# Building a nanobody against a greasy, charge-ringed patch on a UPF0033 domain protein

The target here is a UPF0033 domain-containing protein from Thermocladium, and the binder is a nanobody. The chemical problem is a mixed surface. Target residues Ile18, Leu25, Met46, Leu50, Met53, Leu54 and Met78 offer a greasy patch that wants nonpolar partners. Around it sit the positive charges of Arg49, Lys52 and Arg76, plus one negative charge, Glu56. A binder has to cover the grease without leaving those charges badly matched.

Everything below, structures and outcomes alike, is computed; none of it has been measured in a lab.

Target sequence: MSQVYEIDVKGVECPQPINAVAKELSKMPIGTQFRIITDNYVCYMMLQRLLKMLGERIDSTTEHEDAEEYEIMATRLM

Starting nanobody: EVQLVESGGGLVQAGGSLGLSCSASGLTVSSYLSGWYRQAPGKQREFVARIYIGGNTEYADTVKGRFTISRDNAKNTVYLQMNSLKPEDTAVYYCSSATLFGDEYWGQGTLVTVSS

The two are predicted to dock like this:
């Protein structure tokens, strides 16, 4: 059974989501799929860079038209 | 001001070893994606090795088993140990660092010449 680990950081001022996501990643086994949701475009961009700098795989990114809401789907590789 | 300064380049015989250093100022190397690239005459710059902020490493296929990237956070320095050198390794070697803000920094390069 696959579980997508959810990290919801809407309403959190940048750069606080960077630290929060890093903390949540430390809890995940390698191979875990996770979803990050933020309402801050700057954090959305910085989080993508964080994942690349950690060596994690970004599977998809989505900008939701009906809200200021950004989604990153990724897989824990390291 | 961020500066990356490579050192350790030189002339070495094939089969020999050489250690390169990249000293950083104005940034903390443990907080950035750091790497080594090289450019041989007439060729495009190519990836050699990188060290992720979590400490895991990645290598180009052409250098796996011969080169080792490492980081000394106390000295704010990234290293490239090159063993079993071949003439094909002759190039200018550049260190780089990339930030969360999308900035990318490069050193001036250090020449490595491997004679046959």
């Amino acid at each position: 059974m696959s579980q997508v680990y959810e990290i919801d950081v809407k309403g959190v001022e940048c750069p606080q989501p960077i630290n929060a996501v890093a903390k949540e990643l430390s809890k995940m086994p390698i191979g875990t799929q996770f979803r990050i949701i933020t309402d801050n475009y700057v954090c959305y961009m910085m989080l993508q860079r964080l994942l690349k700098m950690l060596g994690e795989r970004i599977d998809s990114t989505t900008e939701h038209e009906d809200a200021e809401e950004y989604e990153i789907m990724a897989t824990r590789l390291m | 001001e961020v500066q990356l300064v490579e050192s350790g380049g030189g002339l070495v015989q094939a089969g020999g070893s050489l250690g390169l250093s990249c000293s950083a100022s104005g940034l903390t190397v443990s907080s950035y994606l750091s790497g080594w690239y090289r450019q041989a005459p007439g060729k495009q710059r190519e990836f050699v090795a990188r060290i992720y902020i979590g400490g895991n490493t990645e290598y180009a296929d052409t250098v796996k088993g011969r080169f080792t990237i490492s980081r000394d956070n106390a000295k704010n320095t990234v290293y490239l140990q090159m063993n079993s050198l071949k003439p094909e390794d002759t190039a200018v070697y550049y260190c780089s660092s990339a930030t969360l803000f999308g900035d990318e920094y490069w050193g001036q390069g250090t020449l490595v010449t491997v004679s046959s």

Residues are numbered sequentially along each chain, not by an antibody scheme. Each variant is compared with the running best, which at first is the starting nanobody. That design has no dependable modelled pose.

## 1. Tyr32Gln and Tyr52Phe

This variant edits CDR1 (Tyr32Gln) and CDR2 (Tyr52Phe). Predicted binding outlook for the pair: likely positive, by a plain margin. Both edits carry forward.

The old contacts can't be described, for want of a reliable starting pose. In the new model, binder Phe52 lies against target Met53, Leu54, Gly55 and Met78, while Gln32 only grazes Met53. Losing a hydroxyl at 52 plausibly suits such a nonpolar surface, but the two edits aren't separated.

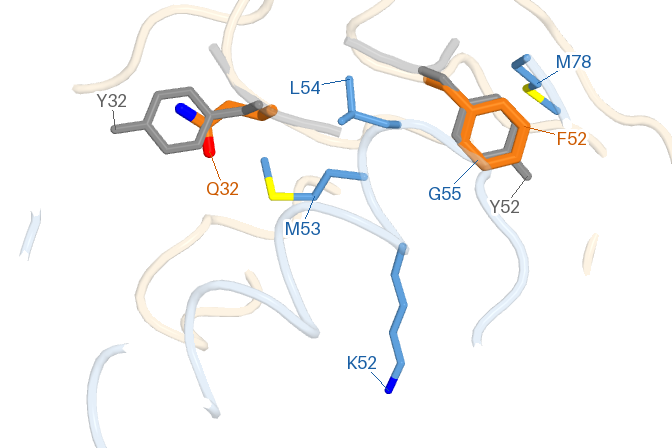
Close-up of Tyr52Phe and Tyr32Gln, with the old side chains gray, the new ones orange, and target Lys52, Met53, Leu54, Gly55 and Met78 blue. Each close-up shows one of several predicted models, with close polar atoms joined by dashes; the text follows the consensus of the predictions, so the two can differ.

## 2. Ile53Val and Leu100Phe

The edits are Ile53Val in CDR2 and Leu100Phe in CDR3. Predicted binding to the target after both: reduced, tentatively, but by a large margin. The running best stays.

There, Ile53 pairs backbone to backbone with target Met53 and covers Met53 and Leu54. Leu100 nestles among target Ile18, Met46, Arg49, Leu50 and Met53, and its backbone hydrogen-bonds to Arg49. The variant has no dependable pose, so its contacts are unknown. Perhaps the smaller Val and the bulkier Phe both fit less well.

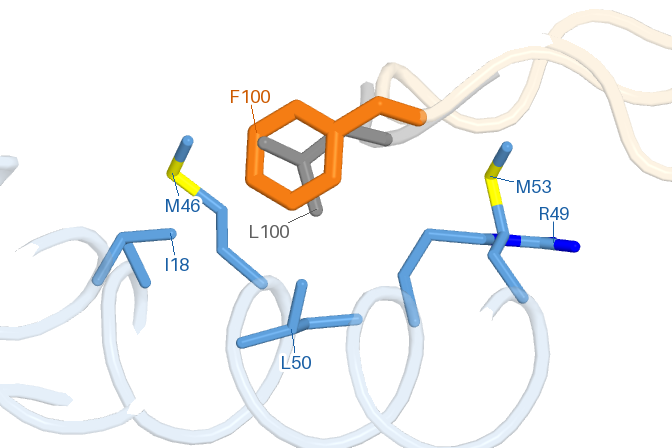
Close-up of Leu100Phe, with target Ile18, Met46, Arg49, Leu50 and Met53 drawn.

## 3. Ser31Ile and Thr99Leu

Here the edits are Ser31Ile in CDR1 and Thr99Leu in CDR3. Introduced into this binder together, they are predicted to impair binding to the target severely. Neither is kept.

Both original residues are peripheral: Ser31 lightly meets target Met53, and Thr99 lightly meets Arg49 and Met53. The model gives no trustworthy placement for the replacements. One inference is that swapping small polar side chains for greasy ones sits poorly beside charged Arg49.

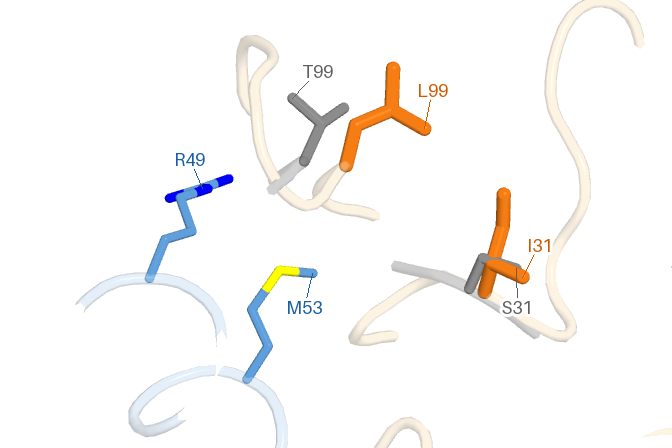
Close-up of Thr99Leu and Ser31Ile, with target Arg49 and Met53 drawn.

## 4. Gln32Asn and Thr99Phe

This variant combines Gln32Asn in CDR1 with Thr99Phe in CDR3. Against the running best it is predicted to be much weaker, so the running best is unchanged.

Gln32 and Thr99 make only glancing contacts, the first with target Met53, the second with Arg49 and Met53. No firm pose exists to show what Asn32 and Phe99 do instead. A large aromatic ring in place of small, polar Thr99 may be the harder change to absorb, though the pairing leaves that open.

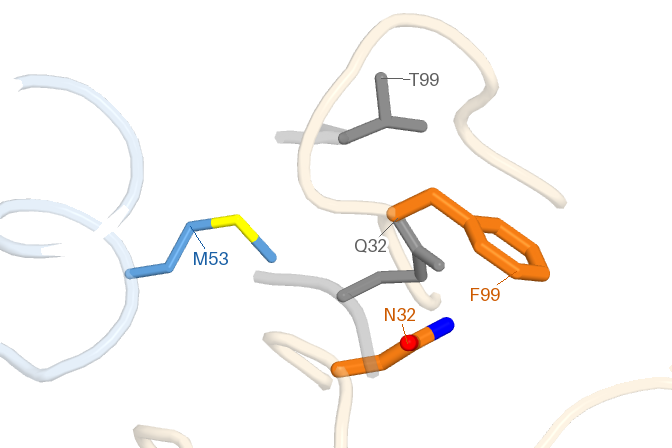
Close-up of Thr99Phe and Gln32Asn, with target Met53 drawn.

## 5. Ile53Thr and Thr99Ile

The edits are Ile53Thr in CDR2 and Thr99Ile in CDR3. With them, the predicted association of this binder with the target seems to deteriorate, and by a lot. The running best stands.

Ile53 covers target Met53 and Leu54 and shares a backbone pairing with Met53; Thr99 just reaches Arg49 and Met53. The variant's own contacts can't be read. Thr is smaller and more polar than Ile, which probably makes it a poorer cover for greasy Met53 and Leu54.

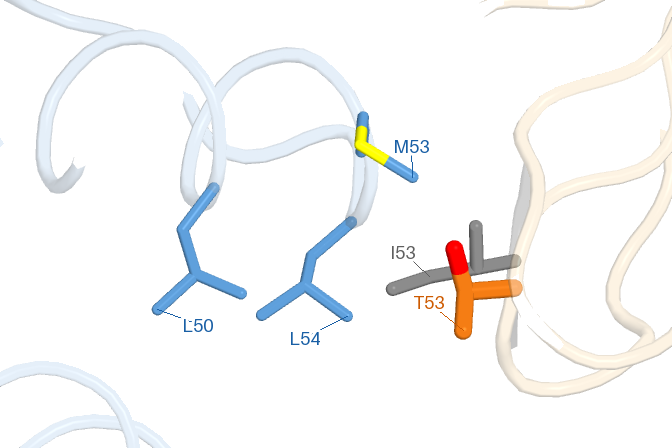
Close-up of Ile53Thr, with target Leu50, Met53 and Leu54 drawn.

## 6. Leu100Ile and Gly102Asn

Both edits fall in CDR3: Leu100Ile and Gly102Asn. Predicted binding outlook: likely negative, a plain loss rather than a collapse. Neither goes forward.

Leu100 is the residue surrounded by target Ile18, Met46, Arg49, Leu50 and Met53, while Gly102 lightly touches Arg49. The model does not settle on a pose for the variant. Ile is as greasy as Leu but branched differently, so shape may matter here; Asn102 adds bulk and could equally be responsible.

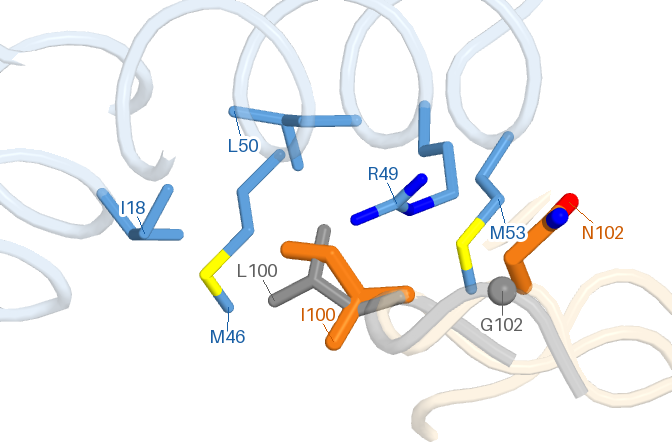
Close-up of Leu100Ile and Gly102Asn, with target Ile18, Met46, Arg49, Leu50 and Met53 drawn.

## 7. Glu58Asp and Thr99Val

This variant carries Glu58Asp in CDR2 and Thr99Val in CDR3. Predicted binding to the target after the two edits: reduced, tentatively, by a large margin. The running best remains.

Glu58 has no lasting contact with the target, and Thr99 only brushes Arg49 and Met53, so the lost contacts do not explain so big a drop. Val is close to Thr in size but lacks its hydroxyl, which hints that polarity matters at 99.

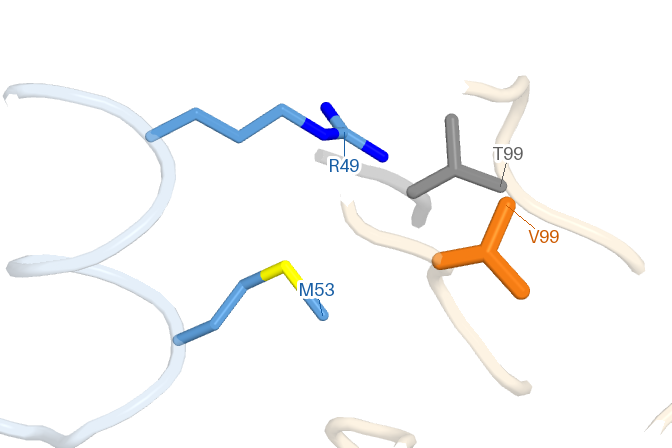
Close-up of Thr99Val, with target Arg49 and Met53 drawn.

## 8. Gln32Phe and Phe52Leu

The edits are Gln32Phe in CDR1 and Phe52Leu in CDR2. Introduced into this binder, the pair is predicted to impair binding to the target strongly. The running best keeps Gln32 and Phe52.

Phe52 spreads over target Met53, Leu54, Gly55 and Met78; Gln32 scarcely meets Met53. What the replacements touch is unresolved. Leu is still nonpolar, so the likelier shortfall at 52 is the missing flat aromatic ring, with Phe32 as a possible second cause.

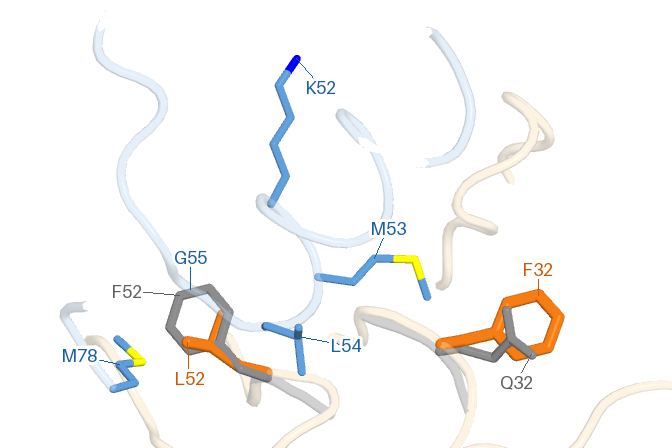
Close-up of Phe52Leu and Gln32Phe, the variant laid onto the earlier design's pose, with target Lys52, Met53, Leu54, Gly55 and Met78 drawn.

## 9. Phe52Trp and Phe101Trp

Here two aromatic residues become larger ones: Phe52Trp in CDR2 and Phe101Trp in CDR3. Against the running best, the variant is predicted to be far weaker. Both Phe residues stay.

Phe52 covers target Met53, Leu54, Gly55 and Met78, and Phe101 rests against Met46. With no reliable pose, nothing can be said of the new contacts. Trp keeps the aromatic character but is bulkier, so size is a reasonable suspect at one or both positions.

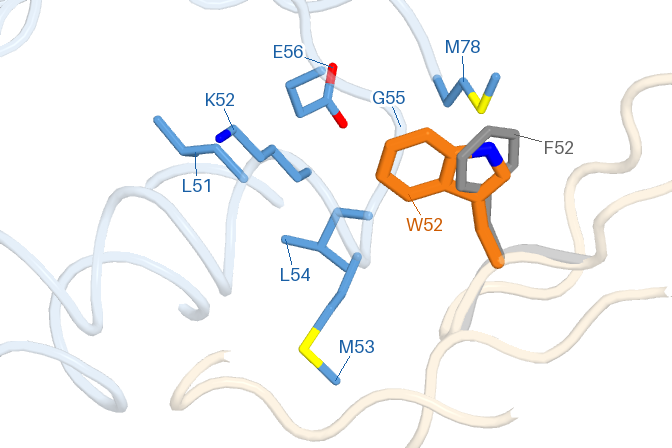
Close-up of Phe52Trp, the variant laid onto the earlier design's pose, with target Leu51, Lys52, Met53, Leu54, Gly55, Glu56 and Met78 drawn.

## 10. Ile53Leu and Leu100Phe

This variant pairs Ile53Leu in CDR2 with Leu100Phe in CDR3. With these edits, the association of this binder with the target seems to deteriorate in the prediction, by a plain margin. The running best is unchanged.

Ile53 lies on target Met53 and Leu54, and Leu100 fills the space between Ile18, Met46, Arg49, Leu50 and Met53. Their replacements have no confident placement. Phe100 also appears in the second variant, which falls too; its extra bulk is a plausible common problem, but Leu53 is not cleared by this test.

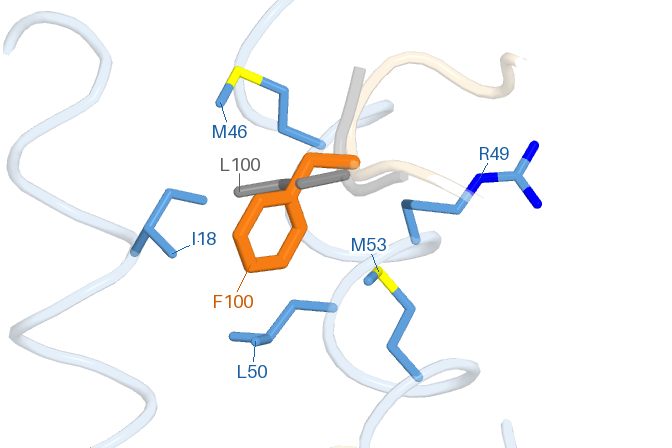
Close-up of Leu100Phe, with target Ile18, Met46, Arg49, Leu50 and Met53 drawn.

## 11. Ala98Glu and Thr99Asn

Two neighbors in CDR3 change: Ala98Glu and Thr99Asn. Predicted binding outlook: likely positive, by a plain margin. Both edits join the running best.

Ala98 merely grazes target Met53, whereas Glu98 forms a salt bridge with target Lys52. Asn99 keeps the light contacts of Thr99 with Arg49 and Met53, and binder Leu33 now also lies against Lys52. Pairing a negative side chain with a positive one is a sensible reason for the gain, though Asn99 may share in it.

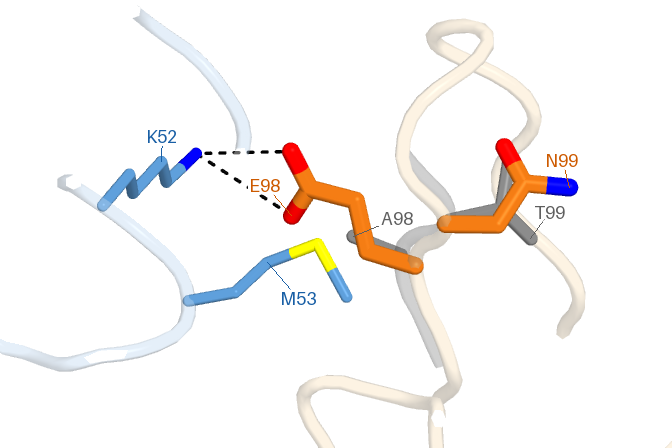
Close-up of Ala98Glu and Thr99Asn, with target Lys52 and Met53 drawn.

## 12. Glu98Ser and Phe101Tyr

The CDR3 edits are Glu98Ser and Phe101Tyr. Predicted binding to the target after both: essentially unchanged, tentatively. With no clear gain, the running best keeps Glu98 and Phe101.

Ser98 gives up the salt bridge with target Lys52 for a faint contact with Met53, and Leu33 loses its hold on Lys52. Tyr101 still lies on Met46, as Phe101 does. The contacts don't explain why the lost salt bridge costs so little; perhaps its worth is modest, or Tyr101 compensates.

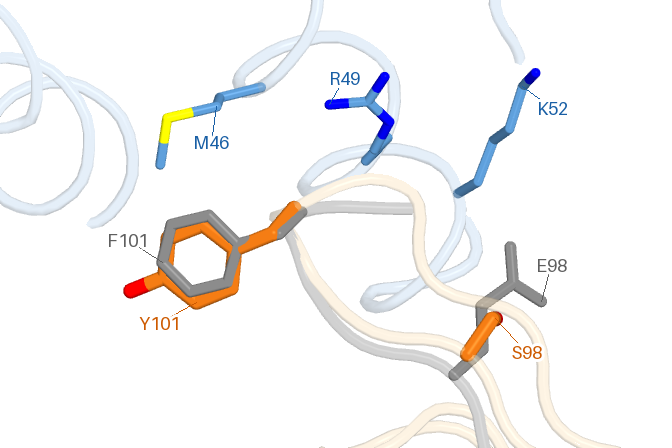
Close-up of Phe101Tyr and Glu98Ser, with target Met46, Arg49 and Lys52 drawn.

## 13. Asn99Gln and Phe101Leu

This variant makes Asn99Gln and Phe101Leu, both in CDR3. Introduced into this binder, they are predicted to impair binding to the target by a large margin. Neither is adopted.

Asn99 sits lightly by target Arg49 and Met53, and Phe101 covers Met46. The variant lacks a clear pose. Leu101 remains greasy but loses the aromatic ring that Phe and Tyr share, a likely factor; the longer Gln99 could also contribute.

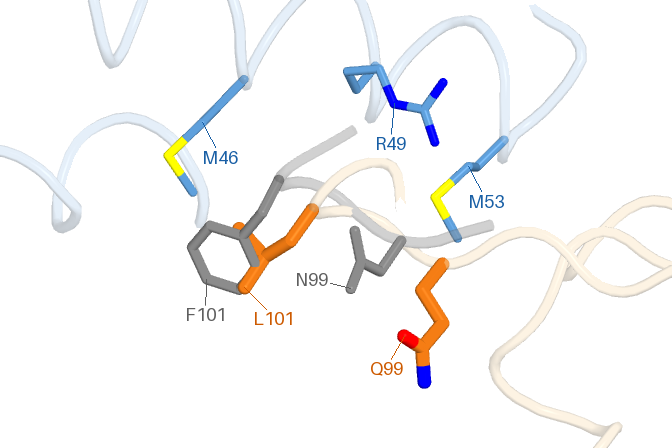
Close-up of Asn99Gln and Phe101Leu, with target Met46, Arg49 and Met53 drawn.

## 14. Phe52Trp and Leu100Glu

The edits are Phe52Trp in CDR2 and Leu100Glu in CDR3. Against the running best, this variant is predicted to be much weaker. Phe52 and Leu100 remain.

Phe52 now covers target Met53, Leu54 and Gly55, and Leu100 still sits among Ile18, Met46, Arg49, Leu50 and Met53. The replacements can't be placed with confidence. A charged Glu among mostly nonpolar neighbors is probably costly, even with Arg49 nearby, but Trp52 changes at the same time.

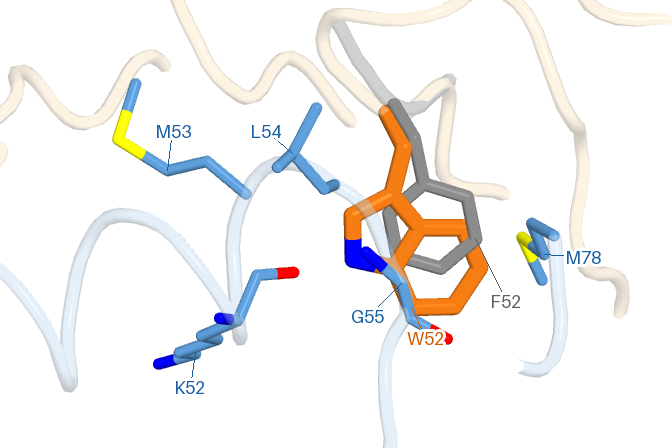
Close-up of Phe52Trp, the variant laid onto the earlier design's pose, with target Lys52, Met53, Leu54, Gly55 and Met78 drawn.

## 15. Ile53Leu and Gly54Arg

Two adjacent CDR2 residues change: Ile53Leu and Gly54Arg. With them, the predicted association of this binder with the target seems to improve, by a plain margin. Both become part of the running best.

Leu53 keeps the backbone pairing with target Met53 and the cover over Met53 and Leu54. Gly54 has no lasting contact, but Arg54 hydrogen-bonds through its side chain to the backbone of Ala22, lies along Leu54 and forms a salt bridge with Glu56. The opposite charges likely help, despite the nearby like charge of target Arg76. Leu53's share is unknown.

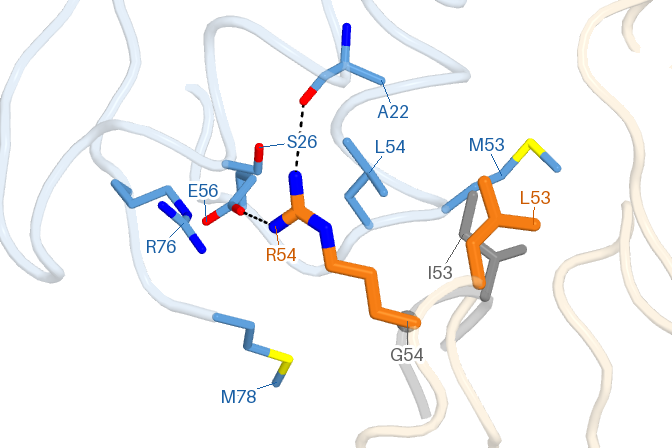
Close-up of Ile53Leu and Gly54Arg, with target Ala22, Ser26, Met53, Leu54, Glu56, Arg76 and Met78 drawn.

## 16. Phe52Tyr and Arg54Ala

This variant makes Phe52Tyr and Arg54Ala in CDR2. Predicted binding outlook: likely negative, by a plain margin. The running best keeps Phe52 and Arg54.

Tyr52 holds on to target Met53, Leu54 and Gly55 and adds Met78. Ala54 is left with a slight touch on Leu54, without the links to Ala22 and Glu56. Losing Arg54's charge is the more visible deficit, though Tyr52's added hydroxyl may also count.

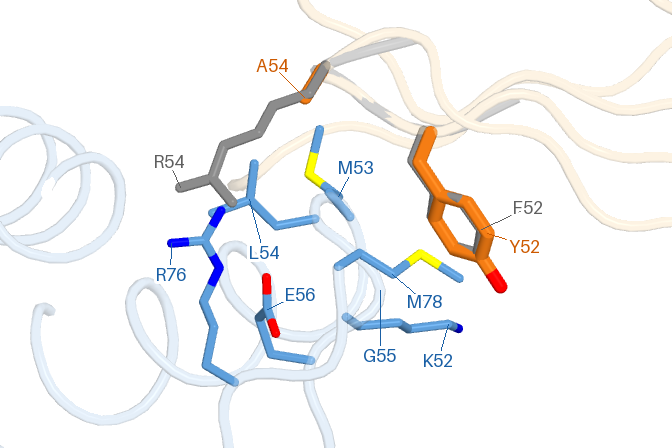
Close-up of Phe52Tyr and Arg54Ala, with target Lys52, Met53, Leu54, Gly55, Glu56, Arg76 and Met78 drawn.

## 17. Arg54Tyr and Phe101Pro

The edits are Arg54Tyr in CDR2 and Phe101Pro in CDR3. Predicted binding to the target after both: reduced, tentatively, by a large margin. The running best stands.

Tyr54 still covers target Leu54 but loses the hydrogen bond to Ala22 and the salt bridge with Glu56. Pro101 leaves Met46 and only skims Arg49. An uncharged Tyr can't replace Arg's pairing with Glu56, and Pro lacks an aromatic ring; either could weigh heavily.

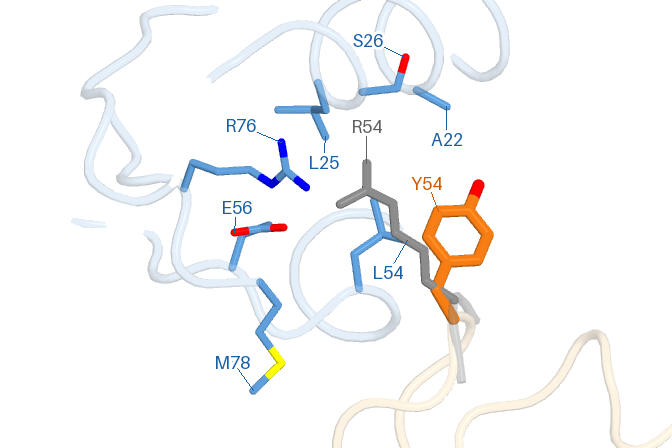
Close-up of Arg54Tyr, with target Ala22, Leu25, Ser26, Leu54, Glu56, Arg76 and Met78 drawn.

## 18. Phe52His and Asn99Leu

This variant carries Phe52His in CDR2 and Asn99Leu in CDR3. Introduced into this binder, the pair is predicted to impair binding to the target severely. Neither edit is kept.

Phe52 covers target Met53, Leu54 and Gly55, while Asn99 lightly meets Arg49 and Met53. The new contacts remain uncertain. His is a ring too, but a more polar one, which likely suits this greasy surface less. Leu99 also falls in the third variant, from a Thr background.

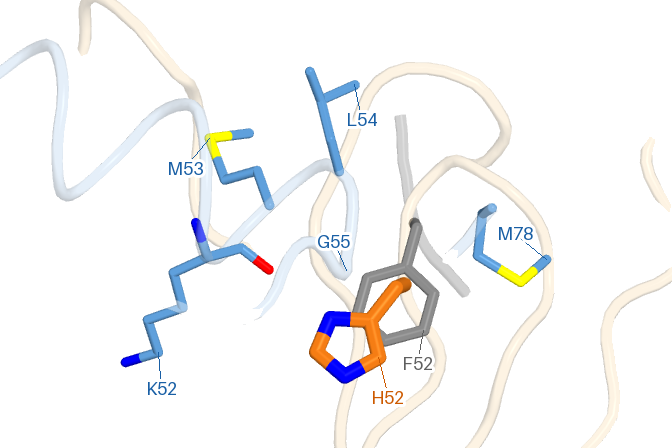
Close-up of Phe52His, with target Lys52, Met53, Leu54, Gly55 and Met78 drawn.

## 19. Phe52Met and Leu100Gln

The edits are Phe52Met in CDR2 and Leu100Gln in CDR3. Against the running best, the variant is predicted to be far weaker. Phe52 and Leu100 stay.

Phe52 rests on target Met53, Leu54 and Gly55; Leu100 now covers Met46, Leu50 and Met53, with its backbone still bonded to Arg49. The variant has no pose worth interpreting. Met lacks Phe's ring and Gln is more polar than Leu, so either change plausibly weakens the nonpolar fit.

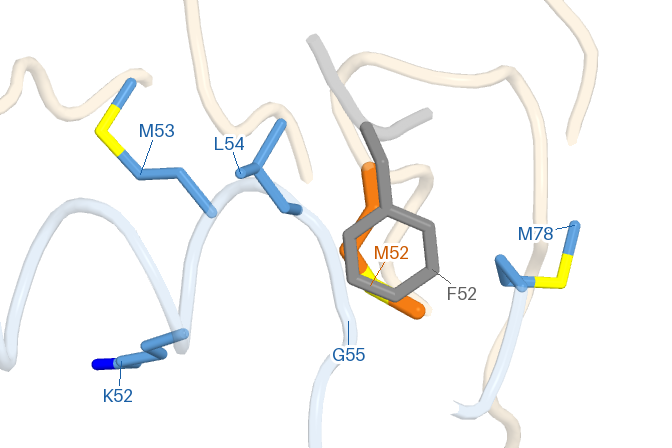
Close-up of Phe52Met, with target Lys52, Met53, Leu54, Gly55 and Met78 drawn.

## The overall best

The best design is the variant from section 15, carrying Tyr32Gln, Tyr52Phe, Ile53Leu, Gly54Arg, Ala98Glu and Thr99Asn. It is predicted to be far better than the start, with moderate confidence in its modelled interface.

Final nanobody: EVQLVESGGGLVQAGGSLGLSCSASGLTVSSQLSGWYRQAPGKQREFVARIFLRGNTEYADTVKGRFTISRDNAKNTVYLQMNSLKPEDTAVYYCSSENLFGDEYWGQGTLVTVSS

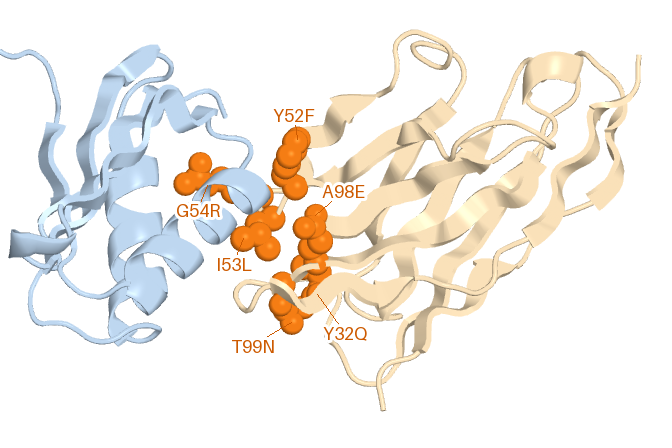
The whole final complex, with the target pale blue, the binder pale orange, and the side chains that differ from the start shown as orange spheres.

## What this target wants from a binder

The predictions favor a nonpolar core with charges placed at its edge. At 52, they favor Phe: Leu, Met, His and Trp all appear in much weaker variants, and Tyr in a plainly weaker one. At 53, a greasy Leu or Ile over target Met53 and Leu54 looks suitable, while Val and Thr appear only in losing pairs. At 100, Leu is the safest choice; Phe, Ile, Glu and Gln all accompany losses.

At 101, an aromatic of moderate size is favored over target Met46. Phe and Tyr hold up, whereas Trp, Leu and Pro do not. At 99, a small polar residue, Thr or Asn, looks best beside target Arg49; Leu, Phe, Ile, Val and the longer Gln all coincide with large drops.

For charge, Arg54 is favored for reaching target Glu56 and the backbone of Ala22. Glu98 pairs with target Lys52, but Ser98 does about as well alongside Tyr101, so that salt bridge looks helpful rather than essential. Binder Leu33, on target Lys52 and Met53, and Asn56, whose side chain hydrogen-bonds to the backbone of Met78, also contribute contacts, but neither is ever varied.

What to avoid, on these predictions, is grease at 99, polarity or extra bulk at 100, and loss of the Phe ring at 52. Every variant changes two residues at once, so these remain leanings, firmest where different pairings agree.